# Reshaping a minibinder for ribosomal protein bS6

The surface this binder covers is a stretch of beta sheet, with hydrophobic side chains in the middle, charged ones around them and a tyrosine-bearing loop along one edge. It belongs to the small ribosomal subunit protein bS6 from Eubacteriales.

Target sequence: MSRKYELLYALSTAISDDAIETLNQKIQDLISSQAKIDKVDVWGRRRLAYEINDETEGYFVLINFESEPDFPLEINRVLKITDNVLRYLVTTVKE

The starting design, a helical minibinder of 91 residues: NLSREELERKFEEYKEILLKLVEEKVLREEGGKEAERLIKKRKGALRRPFKKIRKNPSLMRRFVDIMSRQDLNSPDFDPDQVGMVVNILAQ

Structure prediction before any mutation:
């Protein structure tokens, strides 16, 4: 049974703008491989609450998607080991 | 669904839970004076964001919803990820 989710992630801004775009596309490709993307909302550069690997800024993207309930586990697994992903959170969307 | 009073109570409860989990994560990873420094820094960085969220019922509801859906006992739960959301909601 498909459910609605929201992924918020922050990418390193210590890499080039081209590298950020490439990484962002790679993450979107991951999600679209097993989910229906409803919206991609690029929030851009924002200050972090506290430093992550000496970075004080992140490049933030919000993705709304629909998938089977086990897919968020796969997202977590992949993003945990993906270089230059500073933070990420998948939450269910209240219906 | 929640009355304003119930929402405020759950918000304060989940705020304290999150701050405790941030502290516990630091204690697992660091020791001594460095742990104390990081705990103060990270909890301090969330103080103003939480104040801003507290003033807006929609943001409080969003934070409460996020926390209520987490498996706080899961090894995959990372309180720093929720801390990021708190910071962003307050911007």
């Amino acid at each position: 049974m498909s459910r609605k989710y929201e992924l918020l992630y922050a990418l390193s801004t210590a890499i080039s703008d081209d590298a950020i775009e490439t990484l962002n596309q790679k993450i979107q490709d991951l999600i679209s491989s097993q989910a229906k993307i409803d919206k991609v909302d690029v929030w851009g550069r924002r200050r972090l609450a506290y430093e992550i690997n000496d970075e004080t800024e992140g490049y933030f993207v919000l993705i709304n998607f629909e998938s089977e309930p086990d897919f968020p586990l796969e997202i977590n697994r992949v993003l945990k080991i993906t270089d230059n992903v500073l933070r990420y959170l998948v939450t269910t969307v209240k219906e | 669904n929640l009355s304003r009073e119930e929402l405020e109570r759950k918000f304060e409860e989940y705020k304290e839970i999150l701050l405790k989990l941030v502290e516990e994560k630091v204690l697992r990873e660091e020791g001594g004076k460095e742990a104390e420094r990081l705990i103060k820094k990270r909890k301090g960085a969330l103080r103003r964001p939480f104040k801003k969220i507290r003033k807006n019922p929609s943001l409080m509801r969003r934070f409460v919803d996020i926390m209520s859906r987490q498996d706080l006992n899961s090894p995959d739960f990372d309180p720093d990820q929720v801390g990021m959301v708190v910071n962003i909601l307050a911007q």

Every structure and effect on binding here is a computed prediction, presumably a reasonable guess, and none was measured. Each mutant was made from, and compared with, the best design so far, called the parent.

## Asn87Arg

Binder Asn87, on helix 4, hydrogen-bonded to the backbone of target Arg47 and rested against Ala49. The predicted call on arginine was worse, and the parent stayed. The mutant had no reliable bound arrangement, perhaps because arginine was too long to fit beside the target's loop.

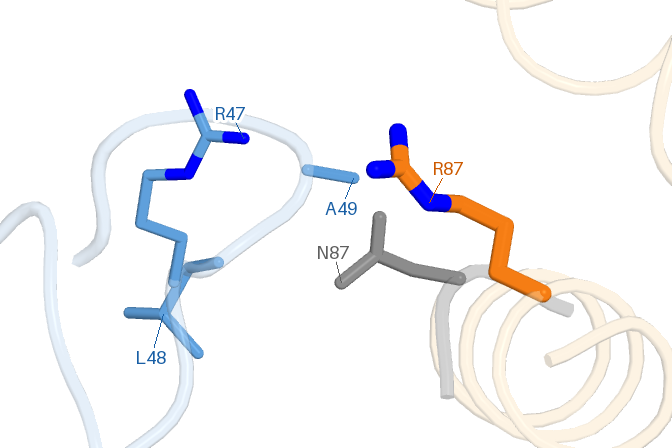
Asn87Arg, with the old side chain gray, the new one orange, and target Arg47, Leu48 and Ala49 blue. Each close-up shows one of several predicted models, with close polar atoms joined by dashes; the text counts only contacts that most of the models share.

## Asp65Leu

On binder helix 3, Asp65 grazed target Lys94. With leucine, the modelled interface was likely equal to the parent's, so aspartate stayed. Leucine leaned on Lys94, but contacts lost elsewhere with target Thr92 and Leu8 may have offset that gain.

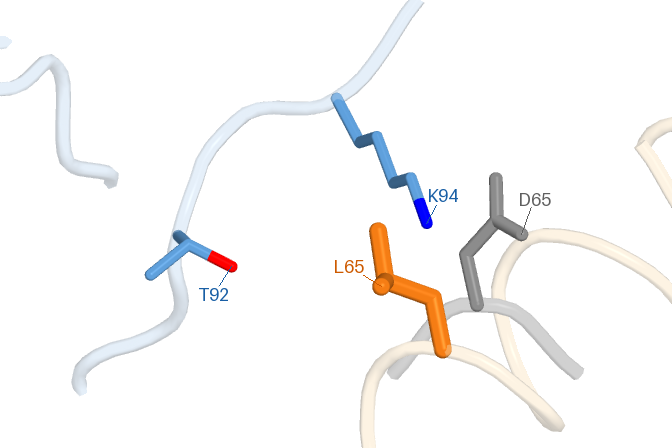
Asp65Leu beside target Thr92 and Lys94.

## Arg42Met and Gln70Lys

Binder Arg42, on helix 2, lay against target Tyr50, while the binder's loop residue Gln70 brushed target Leu89 and Thr91. Against the parent, the double mutant lost on predicted affinity and was dropped. Its placement on the target was uncertain, and neither replacement could be blamed alone.

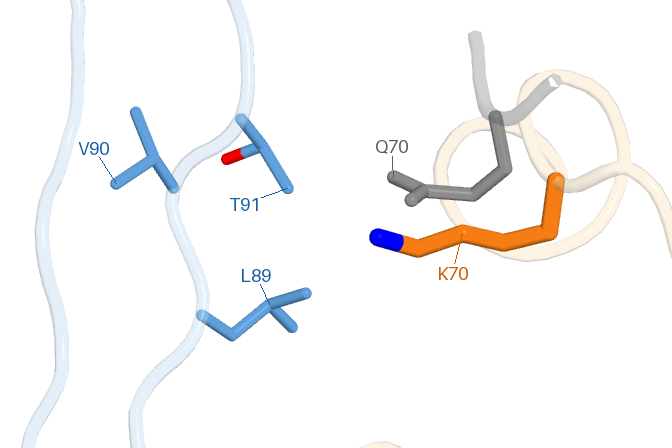
Gln70Lys near target Leu89, Val90 and Thr91.

## Arg69Ser

Arg69, on binder helix 3, hydrogen-bonded to target Thr92 and pressed against both it and Lys94. Predicted binding improved with serine, making this the new parent. Serine only skimmed target Thr91 and Thr92, while binder Asp65 settled against Lys94. A shorter side chain may have let the helix sit more comfortably.

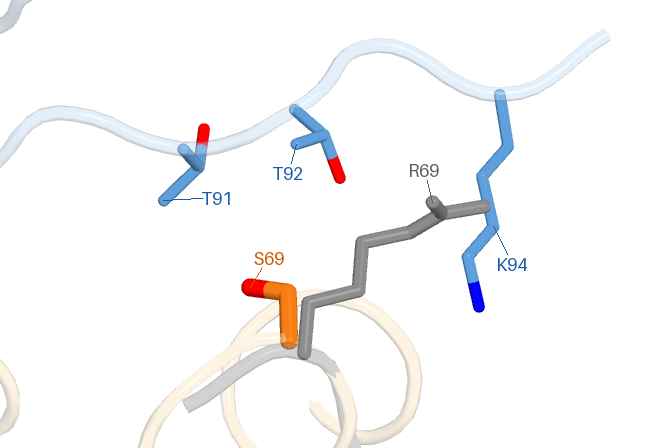
Arg69Ser with target Thr91, Thr92 and Lys94.

## Met84Tyr

Binder Met84 reached from helix 4 to target Leu8, Phe60, Arg87 and Tyr88. The computed verdict on tyrosine was no difference, and methionine remained. The ring kept only Phe60 and Arg87, though new contacts from binder Leu46 and Asn87 to target Tyr50 possibly compensated.

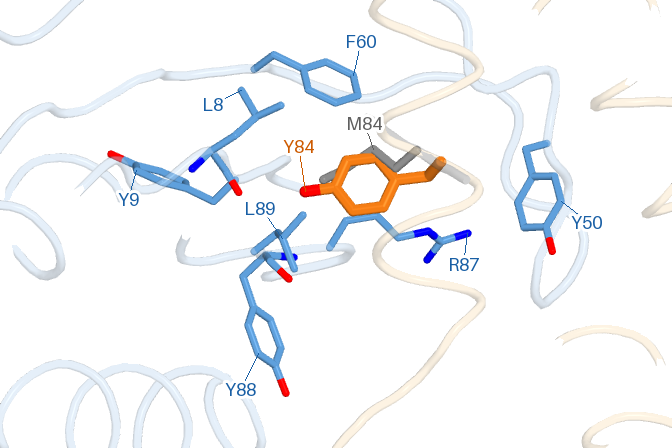
Met84Tyr among target Leu8, Tyr50, Phe60, Arg87 and Tyr88.

## Gln81Asn and Asn87Ala

On binder helix 4, Gln81 touched target Arg87 and Leu89 and hydrogen-bonded to the Tyr88 backbone. Binder Asn87 still met target Ala49 and the Arg47 backbone. The mutant's modelled interface was likely better than the parent's, and both replacements were kept.

Asn81 preserved the backbone bond and added packing against Tyr88, while Ala87 gave up its hydrogen bond but stayed on Ala49. Shorter side chains may have fitted better, although this pair could not separate their contributions.

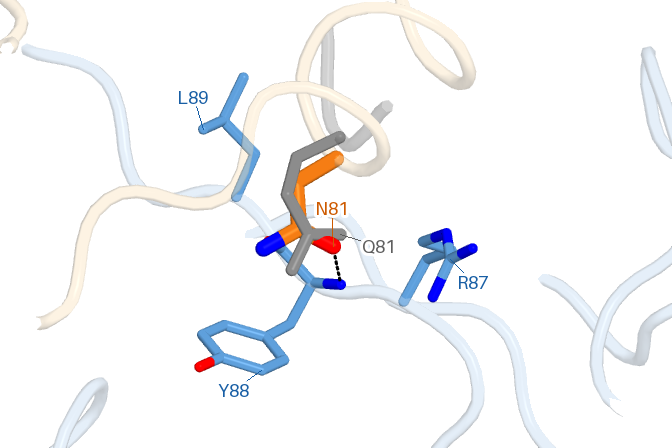
Gln81Asn facing target Arg87, Tyr88 and Leu89.

## Leu27Lys

Leu27, on binder helix 1, had no lasting contact with the target. The lysine mutant tied with the parent on predicted affinity and was set aside. Lysine made no lasting contact either, which probably explains the tie.

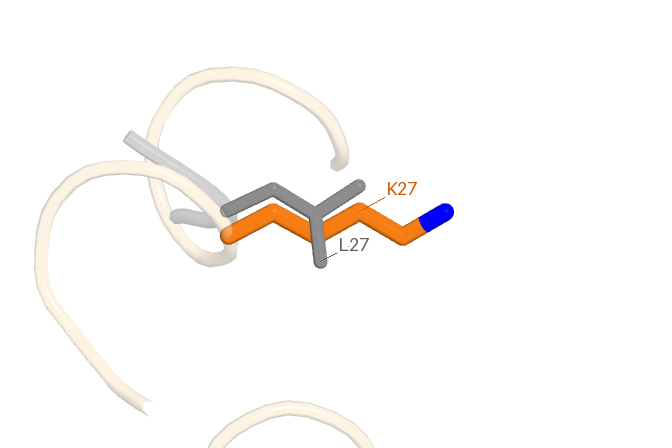
Leu27Lys, with no target residue close enough to draw.

## Asn81Lys

Binder Asn81 nestled against target Arg87, Tyr88 and Leu89, bonded to the Tyr88 backbone. With lysine, predicted binding deteriorated sharply, so asparagine stayed. Lysine lost the bond and only grazed Arg87 and Tyr88, while contacts shifted elsewhere and salt bridges to target Lys80 and Lys94 disappeared. A long, positive side chain probably suited neither the space nor the neighboring Arg87.

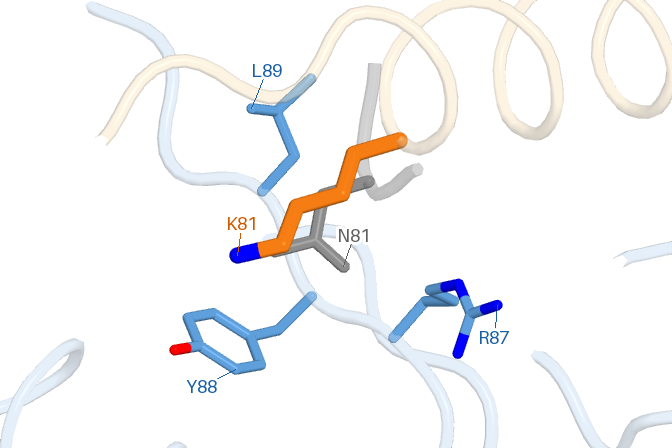
Asn81Lys beside target Arg87, Tyr88 and Leu89.

## Ile88Ala

Ile88, on binder helix 4, sat against the aromatic rings of target Trp43 and Phe60. The prediction for alanine came out better, and it joined the parent. Alanine still reached both rings, and its backbone now hydrogen-bonded to target Arg46. Binder Gln91 also gained a bond to the target's Arg47 backbone, suggesting that less bulk let this end of the helix draw closer.

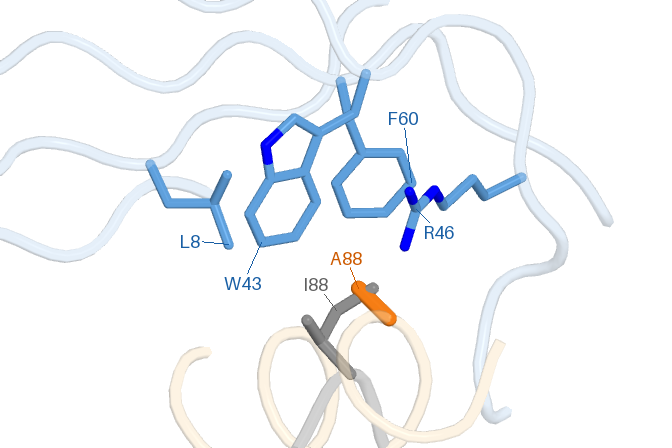
Ile88Ala with target Leu8, Trp43, Arg46 and Phe60.

## Val22Ile

Binder Val22, on helix 1, just reached target Tyr50. With isoleucine, the computed interface was likely on a par with the parent's, and valine was retained. The contact remained marginal, so the extra carbon apparently added little.

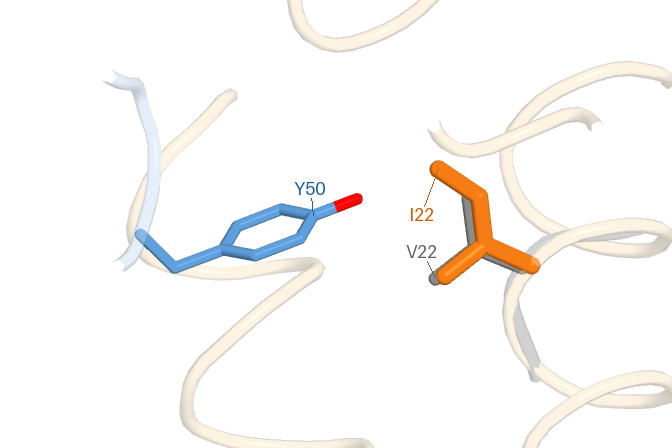
Val22Ile near target Tyr50.

## Arg62Val

Arg62, on binder helix 3, formed a salt bridge with target Glu6. The valine mutant lost to the parent on expected affinity and was discarded. Short and uncharged, valine made no stable target contact, and binder Ala88 lost its bond to target Arg46. The missing charge pair was the likeliest cause.

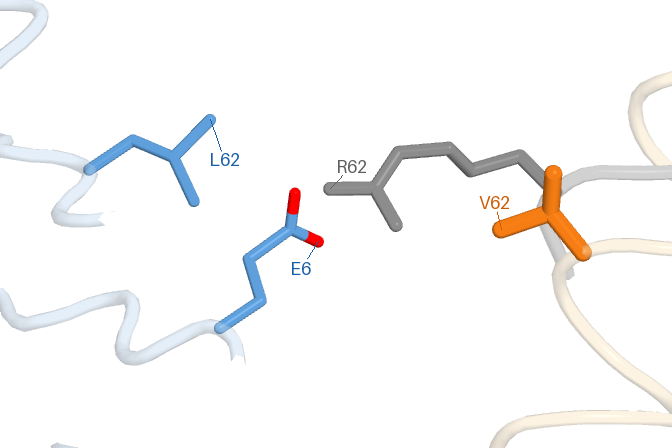
Arg62Val opposite target Glu6 and Leu62.

## Arg62Tyr and Ser69Leu

In the parent's helix 3, Arg62 paired with target Glu6, and Ser69 lightly touched target Thr91 and Thr92. Modelled binding fell steeply in the double mutant, and neither replacement was kept.

Tyrosine hydrogen-bonded to Glu6 and leucine packed against target Thr91 and Lys94, but binder Gln70 lost its bond to the target's Val90 backbone. The lost charge, the renewed bulk at position 69, or both could have been responsible.

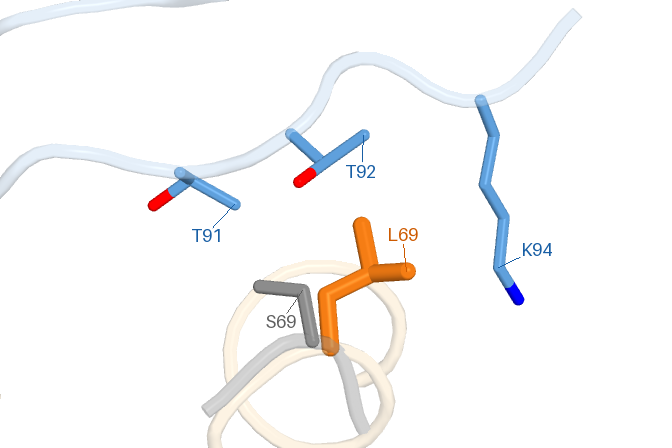
Ser69Leu alongside target Thr91, Thr92 and Lys94.

## Gly83Ala

Gly83, within binder helix 4, made only glancing contact with target Ala49. The predicted call on alanine was better, and it was carried forward. Its methyl group rested on target Tyr50. Alanine also favors helices more than glycine does, so packing and helix stability may both have helped.

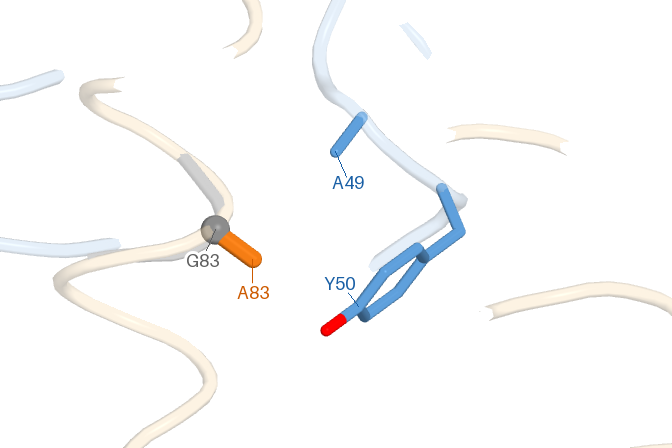
Gly83Ala next to target Ala49 and Tyr50.

## Ala87Asn

Binder Ala87 lay against target Ala49, and this replacement restored the starting asparagine. The modelled interface was likely worse than the parent's, so alanine stayed. Asparagine recovered its bond to the target's Arg47 backbone, but neighboring binder Ala88 lost its hold on target Arg46 and Phe60. As with arginine earlier, a larger side chain here seemed to obstruct the fit.

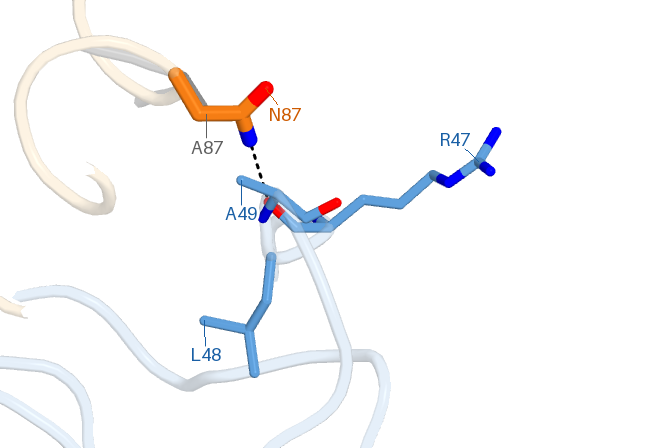
Ala87Asn by target Arg47, Leu48 and Ala49.

## Arg42Ile

Binder Arg42 still lay on target Tyr50. Against the parent, the isoleucine mutant lost on predicted affinity and went no further. Isoleucine also touched Tyr50, but binder Asp80 stopped packing there, and binder Ala88 and Gln91 lost contacts with target Arg46. Arginine may seat this region better than a hydrophobic residue can, which would also fit the earlier mutant containing Met42.

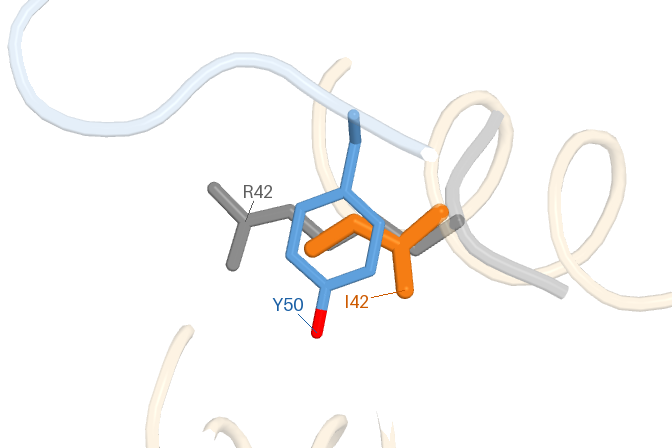
Arg42Ile with target Tyr50.

## Met84Ala

Binder Met84 spanned target Leu8, Phe60, Arg87 and Tyr88. Predicted binding improved with alanine, and the mutant became the parent. Alanine touched only Arg87, while binder Leu89 gained contact with target Trp43. Target Arg87 lost its salt bridge to binder Asp80, but also escaped the nearby like charge of binder Lys25. The helix may have settled differently, though tyrosine's earlier tie means size alone does not explain the result.

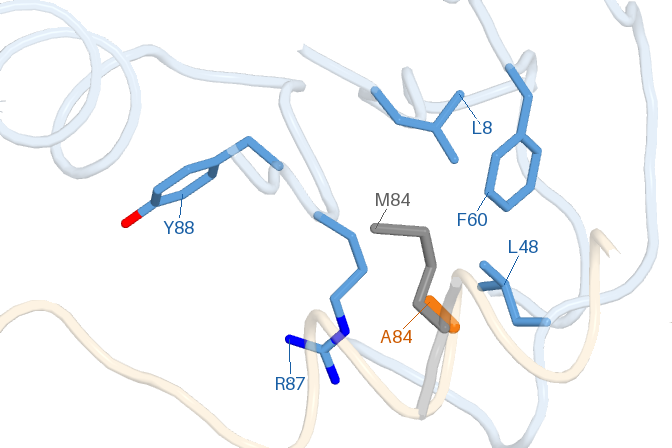
Met84Ala among target Leu8, Leu48, Phe60, Arg87 and Tyr88.

## Asn81Lys alongside Ala84

In the now alanine-rich helix 4, binder Asn81 still held the target's Tyr88 backbone and touched Arg87 through Leu89. The computed verdict on lysine was far worse, and the parent stood. Lysine packed against Arg87 and Tyr88 and even hydrogen-bonded to Tyr88, but the backbone bond and Leu89 contact were gone. Both lysine mutants shared those losses, suggesting that this particular geometry mattered.

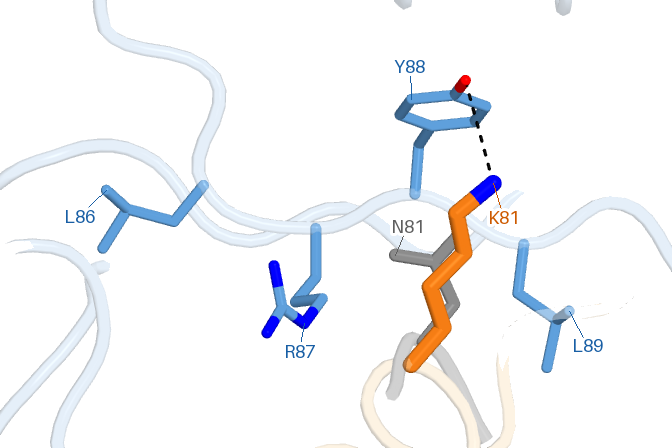
Asn81Lys near target Leu86, Arg87, Tyr88 and Leu89.

## The resulting design

The best design came from the Met84Ala mutant and carried Arg69Ser, Gln81Asn, Gly83Ala, Met84Ala, Asn87Ala and Ile88Ala. It was predicted to bind far better than the starting design, with a confidently modelled interface.

Final sequence: NLSREELERKFEEYKEILLKLVEEKVLREEGGKEAERLIKKRKGALRRPFKKIRKNPSLMRRFVDIMSSQDLNSPDFDPDNVAAVVAALAQ

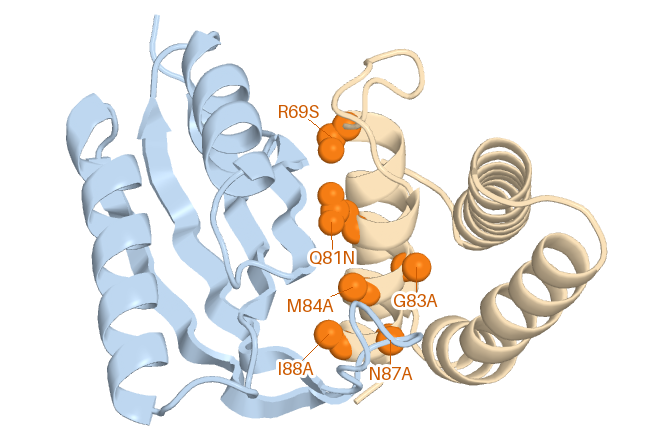
The whole final complex, with the target pale blue, the binder pale orange and side chains that differ from the start as orange spheres.

## What this target wants from a binder

The predictions favored a helix 4 with small side chains facing the target. Alanine suited binder position 83 against target Tyr50, 84 against Arg87, 87 against Ala49, and 88 against Trp43 and Phe60. Binder Val82, Val85 and Leu89 supplied hydrophobic packing around them, although those positions were never varied.

The favored polar contacts were an amide at binder position 81, bonded to the target's Tyr88 backbone, and arginine at 62, paired with target Glu6. Arginine was also preferred at 42, where it shared target Tyr50 with binder Asp80, and a small serine was preferred at 69.

The predictions argued against lysine at 81, larger residues at 87, and hydrophobic replacements for Arg42 or Arg62. Changes at binder positions 22, 27 and 65 made little difference. On this surface, giving up a side-chain contact often improved predicted binding, plausibly because the surrounding residues could then fit better.